A minibinder against a Solanoideae LRR domain protein

The target was the F-box/LRR-repeat protein 15/At3g58940/PEG3-like LRR domain-containing protein from Solanoideae, possibly a single domain of it: MKIVVDNVMERYRKEKIPIEKFELGTMSSRDNYVSSRVFPWIDKCLDIAIQNGVKDLVLTLRSYQLPIFTIFAAKSLRELVVWGCTSMPVSLSSGVVNCNSLRKLSLSDVKLDENMLQTLLNGCPMIVSFILKCCSGLKKIELLNLQKIRSVSIKTHKMQRLNIQAPTLEHLFYSGFSEELDVVECQNLKSLELSDVYISAKTMSMLHVLIS

The starting design was a 67-residue minibinder: SNPLQVFYARIRKEGQPASEGGYEQAFPYSPDATPEQIKKAQEIIEKYKDDWDKLVEAIEEYLEELN

Predicted starting complex, target first:
Amino acid sequence: MKIVVDNVMERYRKEKIPIEKFELGTMSSRDNYVSSRVFPWIDKCLDIAIQNGVKDLVLTLRSYQLPIFTIFAAKSLRELVVWGCTSMPVSLSSGVVNCNSLRKLSLSDVKLDENMLQTLLNGCPMIVSFILKCCSGLKKIELLNLQKIRSVSIKTHKMQRLNIQAPTLEHLFYSGFSEELDVVECQNLKSLELSDVYISAKTMSMLHVLIS
Amino acid sequence: SNPLQVFYARIRKEGQPASEGGYEQAFPYSPDATPEQIKKAQEIIEKYKDDWDKLVEAIEEYLEELN
């Protein structure tokens, strides 16, 4: 199974070849899950990519337990795109996320923990683009300290609260049900798209202020 | 039995475009893949290496034959 990829990855490791982009995933969308027997092999591939300065990382690995603190310790990581992984358990809260290089974070069909998501967002202040699609395990999302954020796209089934306070934000897409939607101090907002949302009187008042 | 899974791995070297050899690709297989399954999957990959959509479709068809 791993021999062909191990030969390529080991050559990169041994020769210290810098990596621009690394993609790892299953060929078929019909695959139900990645076997836990391959998790150590995936971990090893990620370790090599990070050691070799990977900038763009794309993972399509259903059920793989994403090693959040290992990935976000990568000093060169610029873009992260994840499909179908599962976040590390909350009990791994002893790690610190401090990633100033990350510009794009895209999470699709990921089982998340809201405390873990906030830890990631607080640790990655230079994100320009944030995409969250069909993730589970979230009741609230707060985007408060993203100094360079320009684009936010969120598609969820249900939430209690979405709070966005981002003076640099230019584009916001939101689809889903949220009991509270607060978009405040977004003076540079150029485009706002709300799809399939429940509209309350509070939401209508907020939209009037933003559009004006 | 555990079903066969076919993975893809793609690596781009820093500072080289893919058209100048800055790009490598491999297709690892799940641990329980037999030599016969690996050989068949390799034949499919070689046949369709220039068309990702057809490659995925052909791999999915083979995986269904194994079930």

At the site, the binder's first strand paired with the target's E20–M27 stretch through backbone hydrogen bonds. Binder side chains reached target helices bearing V5, M9, Y12 and W41, while the binder's second helix lay against target M27. All structures and outcomes here were predicted by computation, not measured in a laboratory.

Each mutant was compared with the parent, the best design up to that point. Swaps always refer to binder residues.

P31L+L63F underperformed the starting design by a wide margin in silico. Leucine kept the loop proline's contacts with target R37 and V38 but lost M1, while the helical phenylalanine settled against target S28. Binder R10 also lost its salt bridge to target E23. Proline's rigidity may have helped position the loop, though neither swap was tested alone.

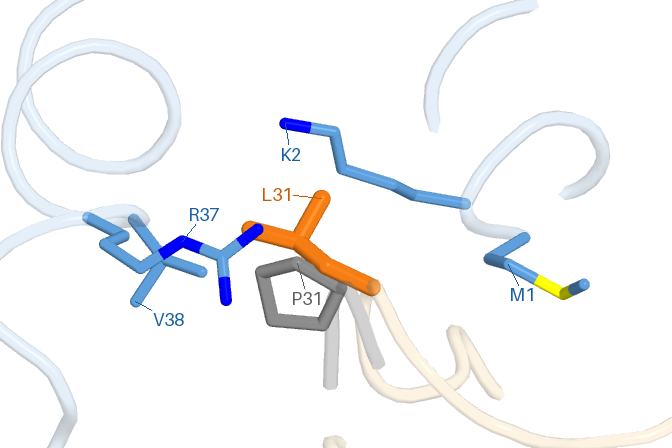
P31L beside target M1, K2, R37 and V38, with the old side chain gray, the new one orange and target residues blue. The close-ups each come from a single predicted structure, whose polar contacts are dashed; some don't hold up in repeat predictions, and the text doesn't count them.

A9H+R10G+I11W also fell far short of the parent, and no reliable bound arrangement emerged. In the parent's first strand, A9 had touched target V5, R10 had bridged to target E23, and I11 had nestled among target M9, Y12, I19 and F22. Larger rings may have crowded the site, and glycine, which favors strands poorly, may have loosened the pairing.

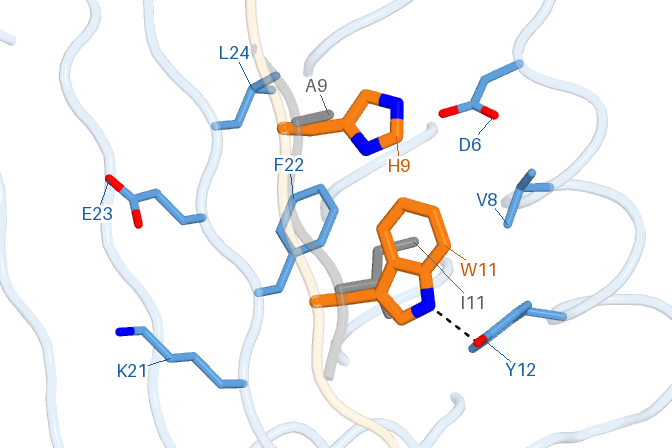
I11W and A9H with target D6, V8, Y12 and K21–L24.

With E14W+E24D+F27Y, the design underperformed in silico. Tryptophan spread over target P18, E20 and K55 but could not make the loop glutamate's salt bridge to K55. The second-strand replacements kept their partners, although binder A9 lost target V5. The missing charge pair was one plausible cost.

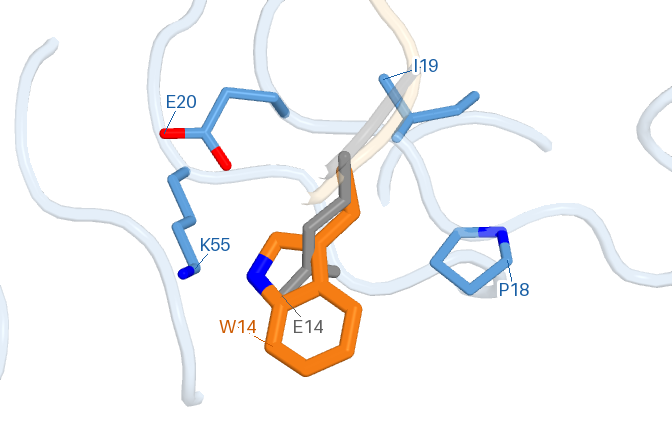
E14W with target P18, I19, E20 and K55.

Q5E+E64D underperformed as well. Binder Q5, in a loop, had hydrogen-bonded to the backbone of target Y33, whereas glutamate, lacking an amide donor, only grazed that residue. On the second helix, the shorter aspartate lost the salt bridge to target R30. Either loss could have mattered.

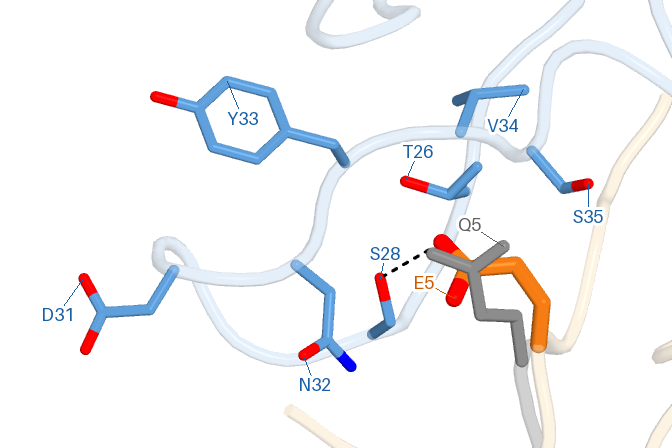
Q5E near target T26, S28 and D31–S35.

I11F+E60Q came out level with the parent and was not kept. Phenylalanine occupied much the same hydrophobic patch as isoleucine, trading target I19 for V8, which suggested room for a somewhat larger side chain. Glutamine gave up the helix's contact with target S28, but binder L63 picked it up.

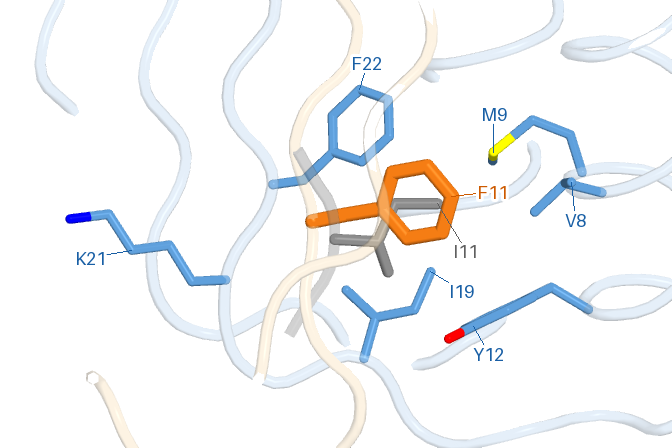
I11F among target V8, M9, Y12, I19 and F22.

Q5D+E14R+I59S underperformed severely in silico, and the binder could not be placed with confidence. The original residues had engaged target Y33, K55 and M27, respectively. Arginine might have been repelled by that lysine, and serine offered little hydrophobic surface to the methionine, but the causes could not be separated.

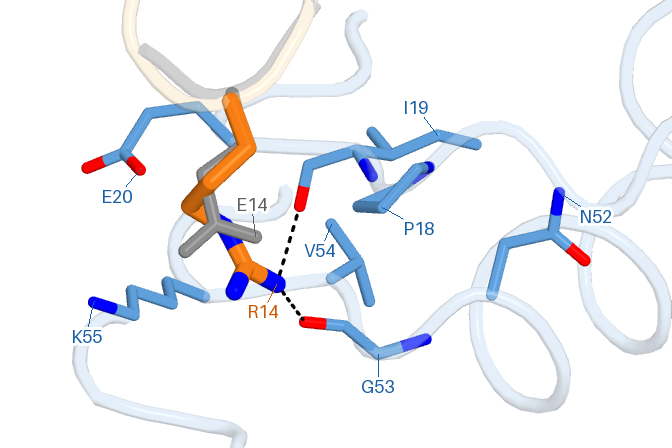
E14R with target P18–E20 and N52–K55.

R12K+N67Q outperformed the starting design in silico and became the parent. Binder R12 had sat near the like charge of target K21. Lysine preserved the strand's backbone bonds and formed a salt bridge with target E20, while binder Q5 gained a hydrogen bond to the backbone of target S35. Terminal position 67 had no stable partner before or after. Better charge pairing may have helped, but it was not isolated.

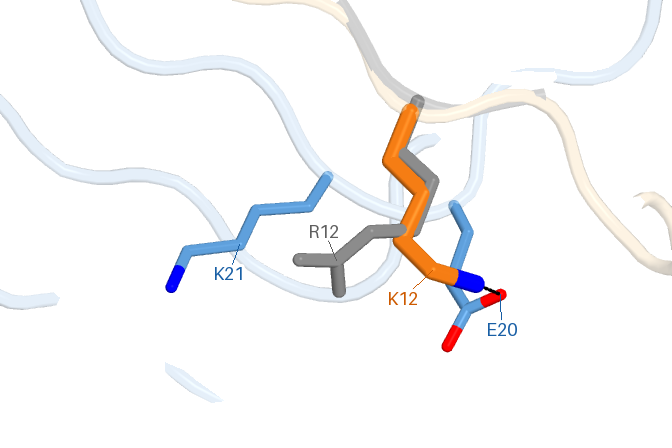
R12K beside target E20 and K21.

P28K+V56K outperformed this parent in turn, and both swaps were carried forward. In the second strand, K28 kept proline's contact with target W41 and lost V5. In the helix, K56 lay against target M27 as valine had, presumably using its hydrocarbon stem. Binder F7 shifted from target G25 and L61 to V38, and binder Y8 gained target E23 and L24, so the benefit may have been indirect.

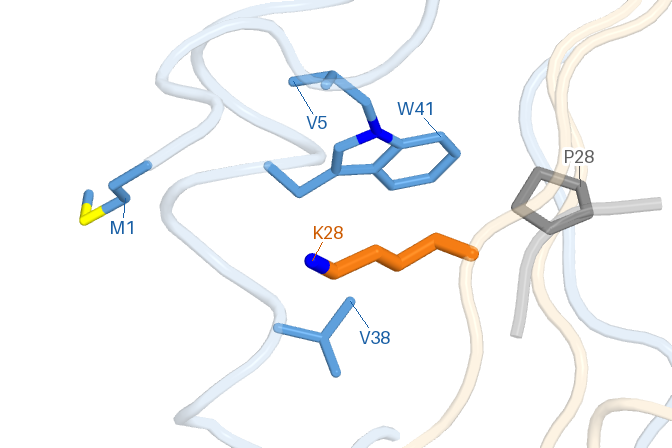
P28K with target M1, V5, V38 and W41.

Q5N+K12F made no appreciable difference, and the parent stayed. The shorter asparagine lost the hydrogen bonds to target Y33 and S35. Phenylalanine moved the side-chain contact from target E20 to K21 and E23 while preserving strand pairing, which suggested that position 12 served mainly through its backbone.

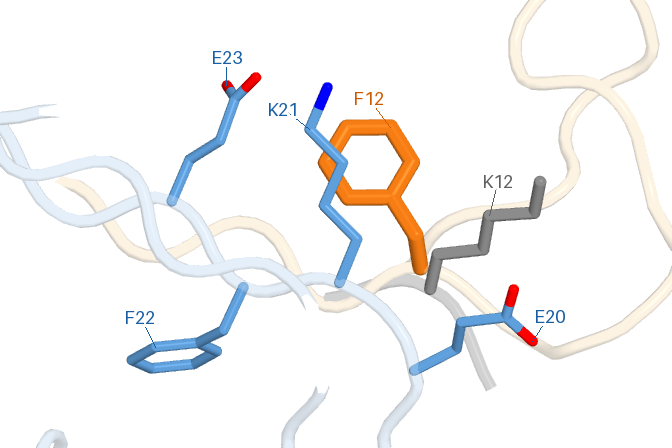
K12F alongside target E20–E23.

K28F+D32G+Q67T also matched the parent without replacing it. Phenylalanine added target I3 and V38 to the contact with W41. Glycine, however, removed a loop's salt bridge to target R37, and threonine lost a hydrogen bond that binder Q67 had by now formed with target R30. Gains and losses may have cancelled.

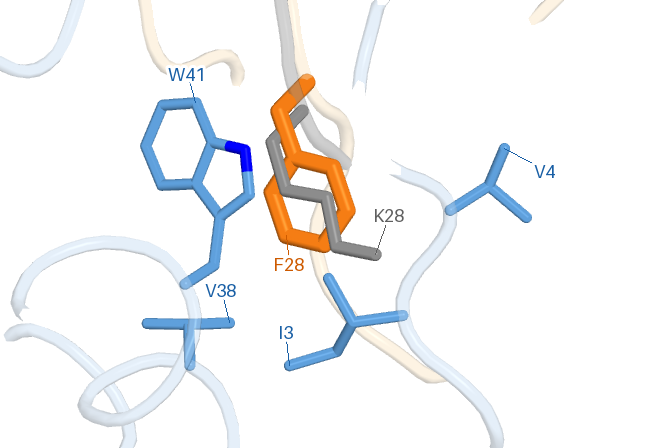
K28F with target I3, V4, V38 and W41.

The prediction was essentially unchanged by S30Y+E60I, which was set aside. Neither serine nor tyrosine at loop position 30 engaged the target consistently, and isoleucine, like the glutamate before it, only brushed the region around target M27.

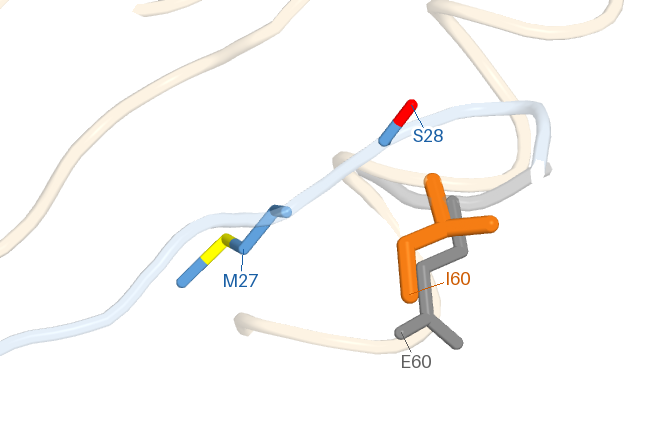
E60I near target M27 and S28.

N2Q+Y23K was likewise neutral and was not adopted. Both loop positions lay at the fringe of the interface: glutamine came faintly into contact with target Y33 and S35, and lysine lost tyrosine's marginal contact with target K21 and E23.

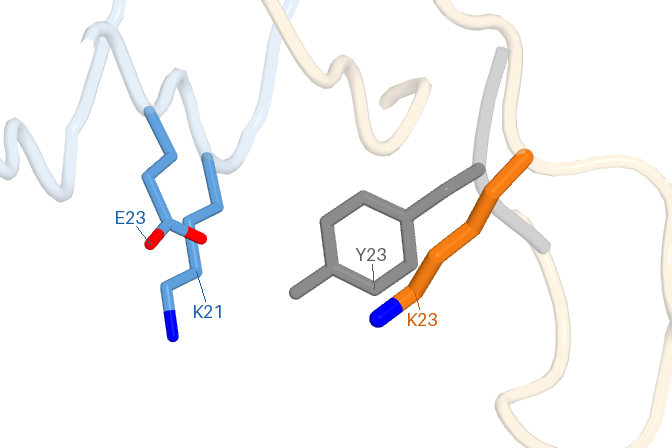
Y23K with target K21 and E23.

E24N+A26K underperformed the parent in silico. Asparagine kept the second strand's hydrogen bond to target Y12 but, being uncharged, lost the salt bridge to target R11. Lysine only skimmed target V5, D6 and W41, and binder Q67 lost hold of target R30. The missing acid was a likely contributor.

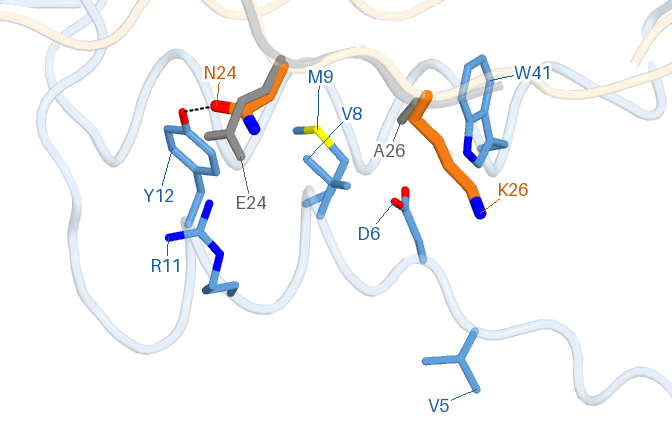
E24N and A26K with target V5, D6, V8, M9, R11, Y12 and W41.

K12R+E20D+A26V outperformed the parent in silico and took its place. Where alanine had scarcely reached the target helix, valine rested against target V5 and V8, a natural fit for a hydrophobic, strand-favoring residue. The restored arginine kept the backbone bonds and added side-chain contact with target K21, while binder position 20 remained without a steady partner. Valine seemed the likeliest contributor, though it was not tested alone. Lysine at position 12 was evidently not essential.

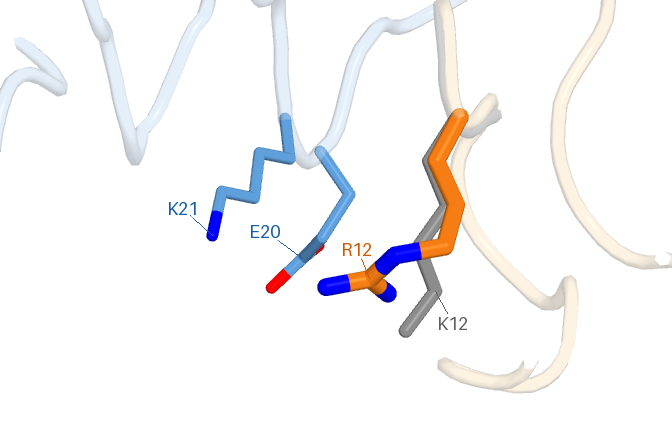
K12R beside target E20 and K21.

F27L+E46D underperformed the new parent. Second-strand position 27 exchanged a glancing contact with target V5 for one with target M27, and position 46, in the first helix, had no lasting target contact in either form. The contacts did not explain the decline.

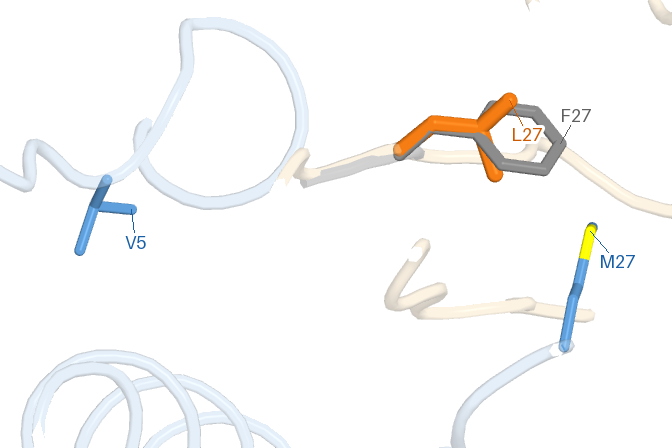
F27L with target V5 and M27.

In silico, V26G+K28S+L63K underperformed too. Serine retained target W41, reached target I3 and hydrogen-bonded to the backbone of target V4. Lysine left target M27 for S28 and a salt bridge with target D31. Glycine surrendered valine's fit against target V5 and V8, and binder A9 lost target W41. The new polar bonds apparently did not repay the lost hydrophobic contact and added flexibility.

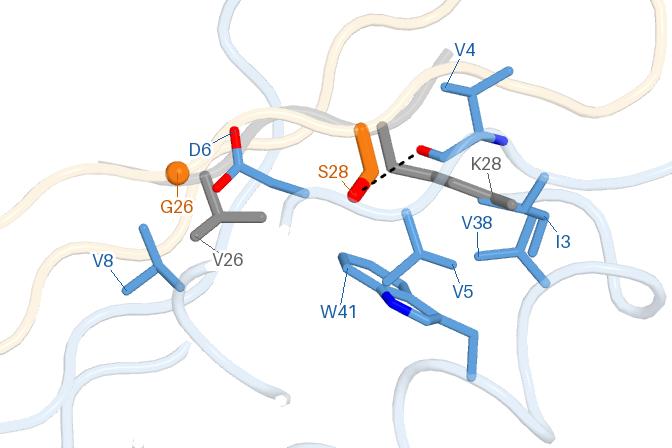
K28S and V26G with target I3–D6, V8, V38 and W41.

The best design overall was the one produced by K12R+E20D+A26V. It differed from the start by E20D+A26V+P28K+V56K+N67Q and far outperformed it in silico, with a confidently predicted interface.

Its sequence was: SNPLQVFYARIRKEGQPASDGGYEQVFKYSPDATPEQIKKAQEIIEKYKDDWDKLKEAIEEYLEELQ

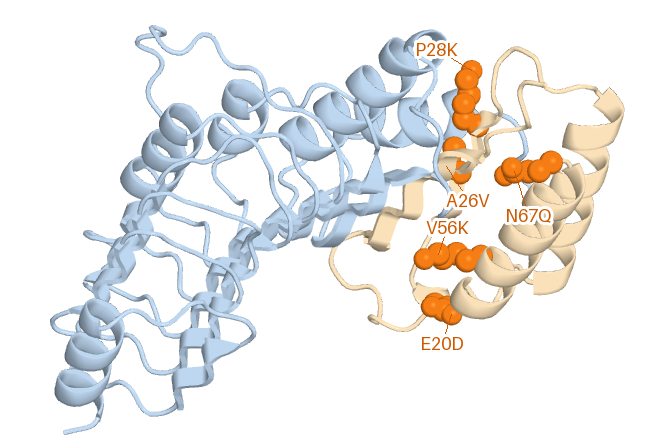
The final complex, with the target pale blue, the binder pale orange and side chains that differ from the start as orange spheres.

Against this target, the predictions favored a binder strand that paired with target E20–M27 through the backbone at positions 6, 8, 10 and 12. They favored hydrophobic side chains facing the target helices: F7 near target V38 and W41, isoleucine or phenylalanine at 11, and valine at 26. Position 28 accepted lysine or phenylalanine against target W41, and binder W52, K56, I59 and L63 supplied nonpolar surface around target M27. At the rim, the favored designs kept binder R10 opposite target E23, and acids at 14, 24 and 64 opposite target K55, R11 and R30.

Because every mutant combined swaps, the cautions remained inferences. The predictions disfavored mutants that put glycine in the strands, placed bulky rings at 9 and 11 together, replaced binder P31 or F27, or made positions 59 or 63 polar. They also disfavored those that broke the rim salt bridges, although loss of the one from binder D32 was tolerated alongside added hydrophobic contact.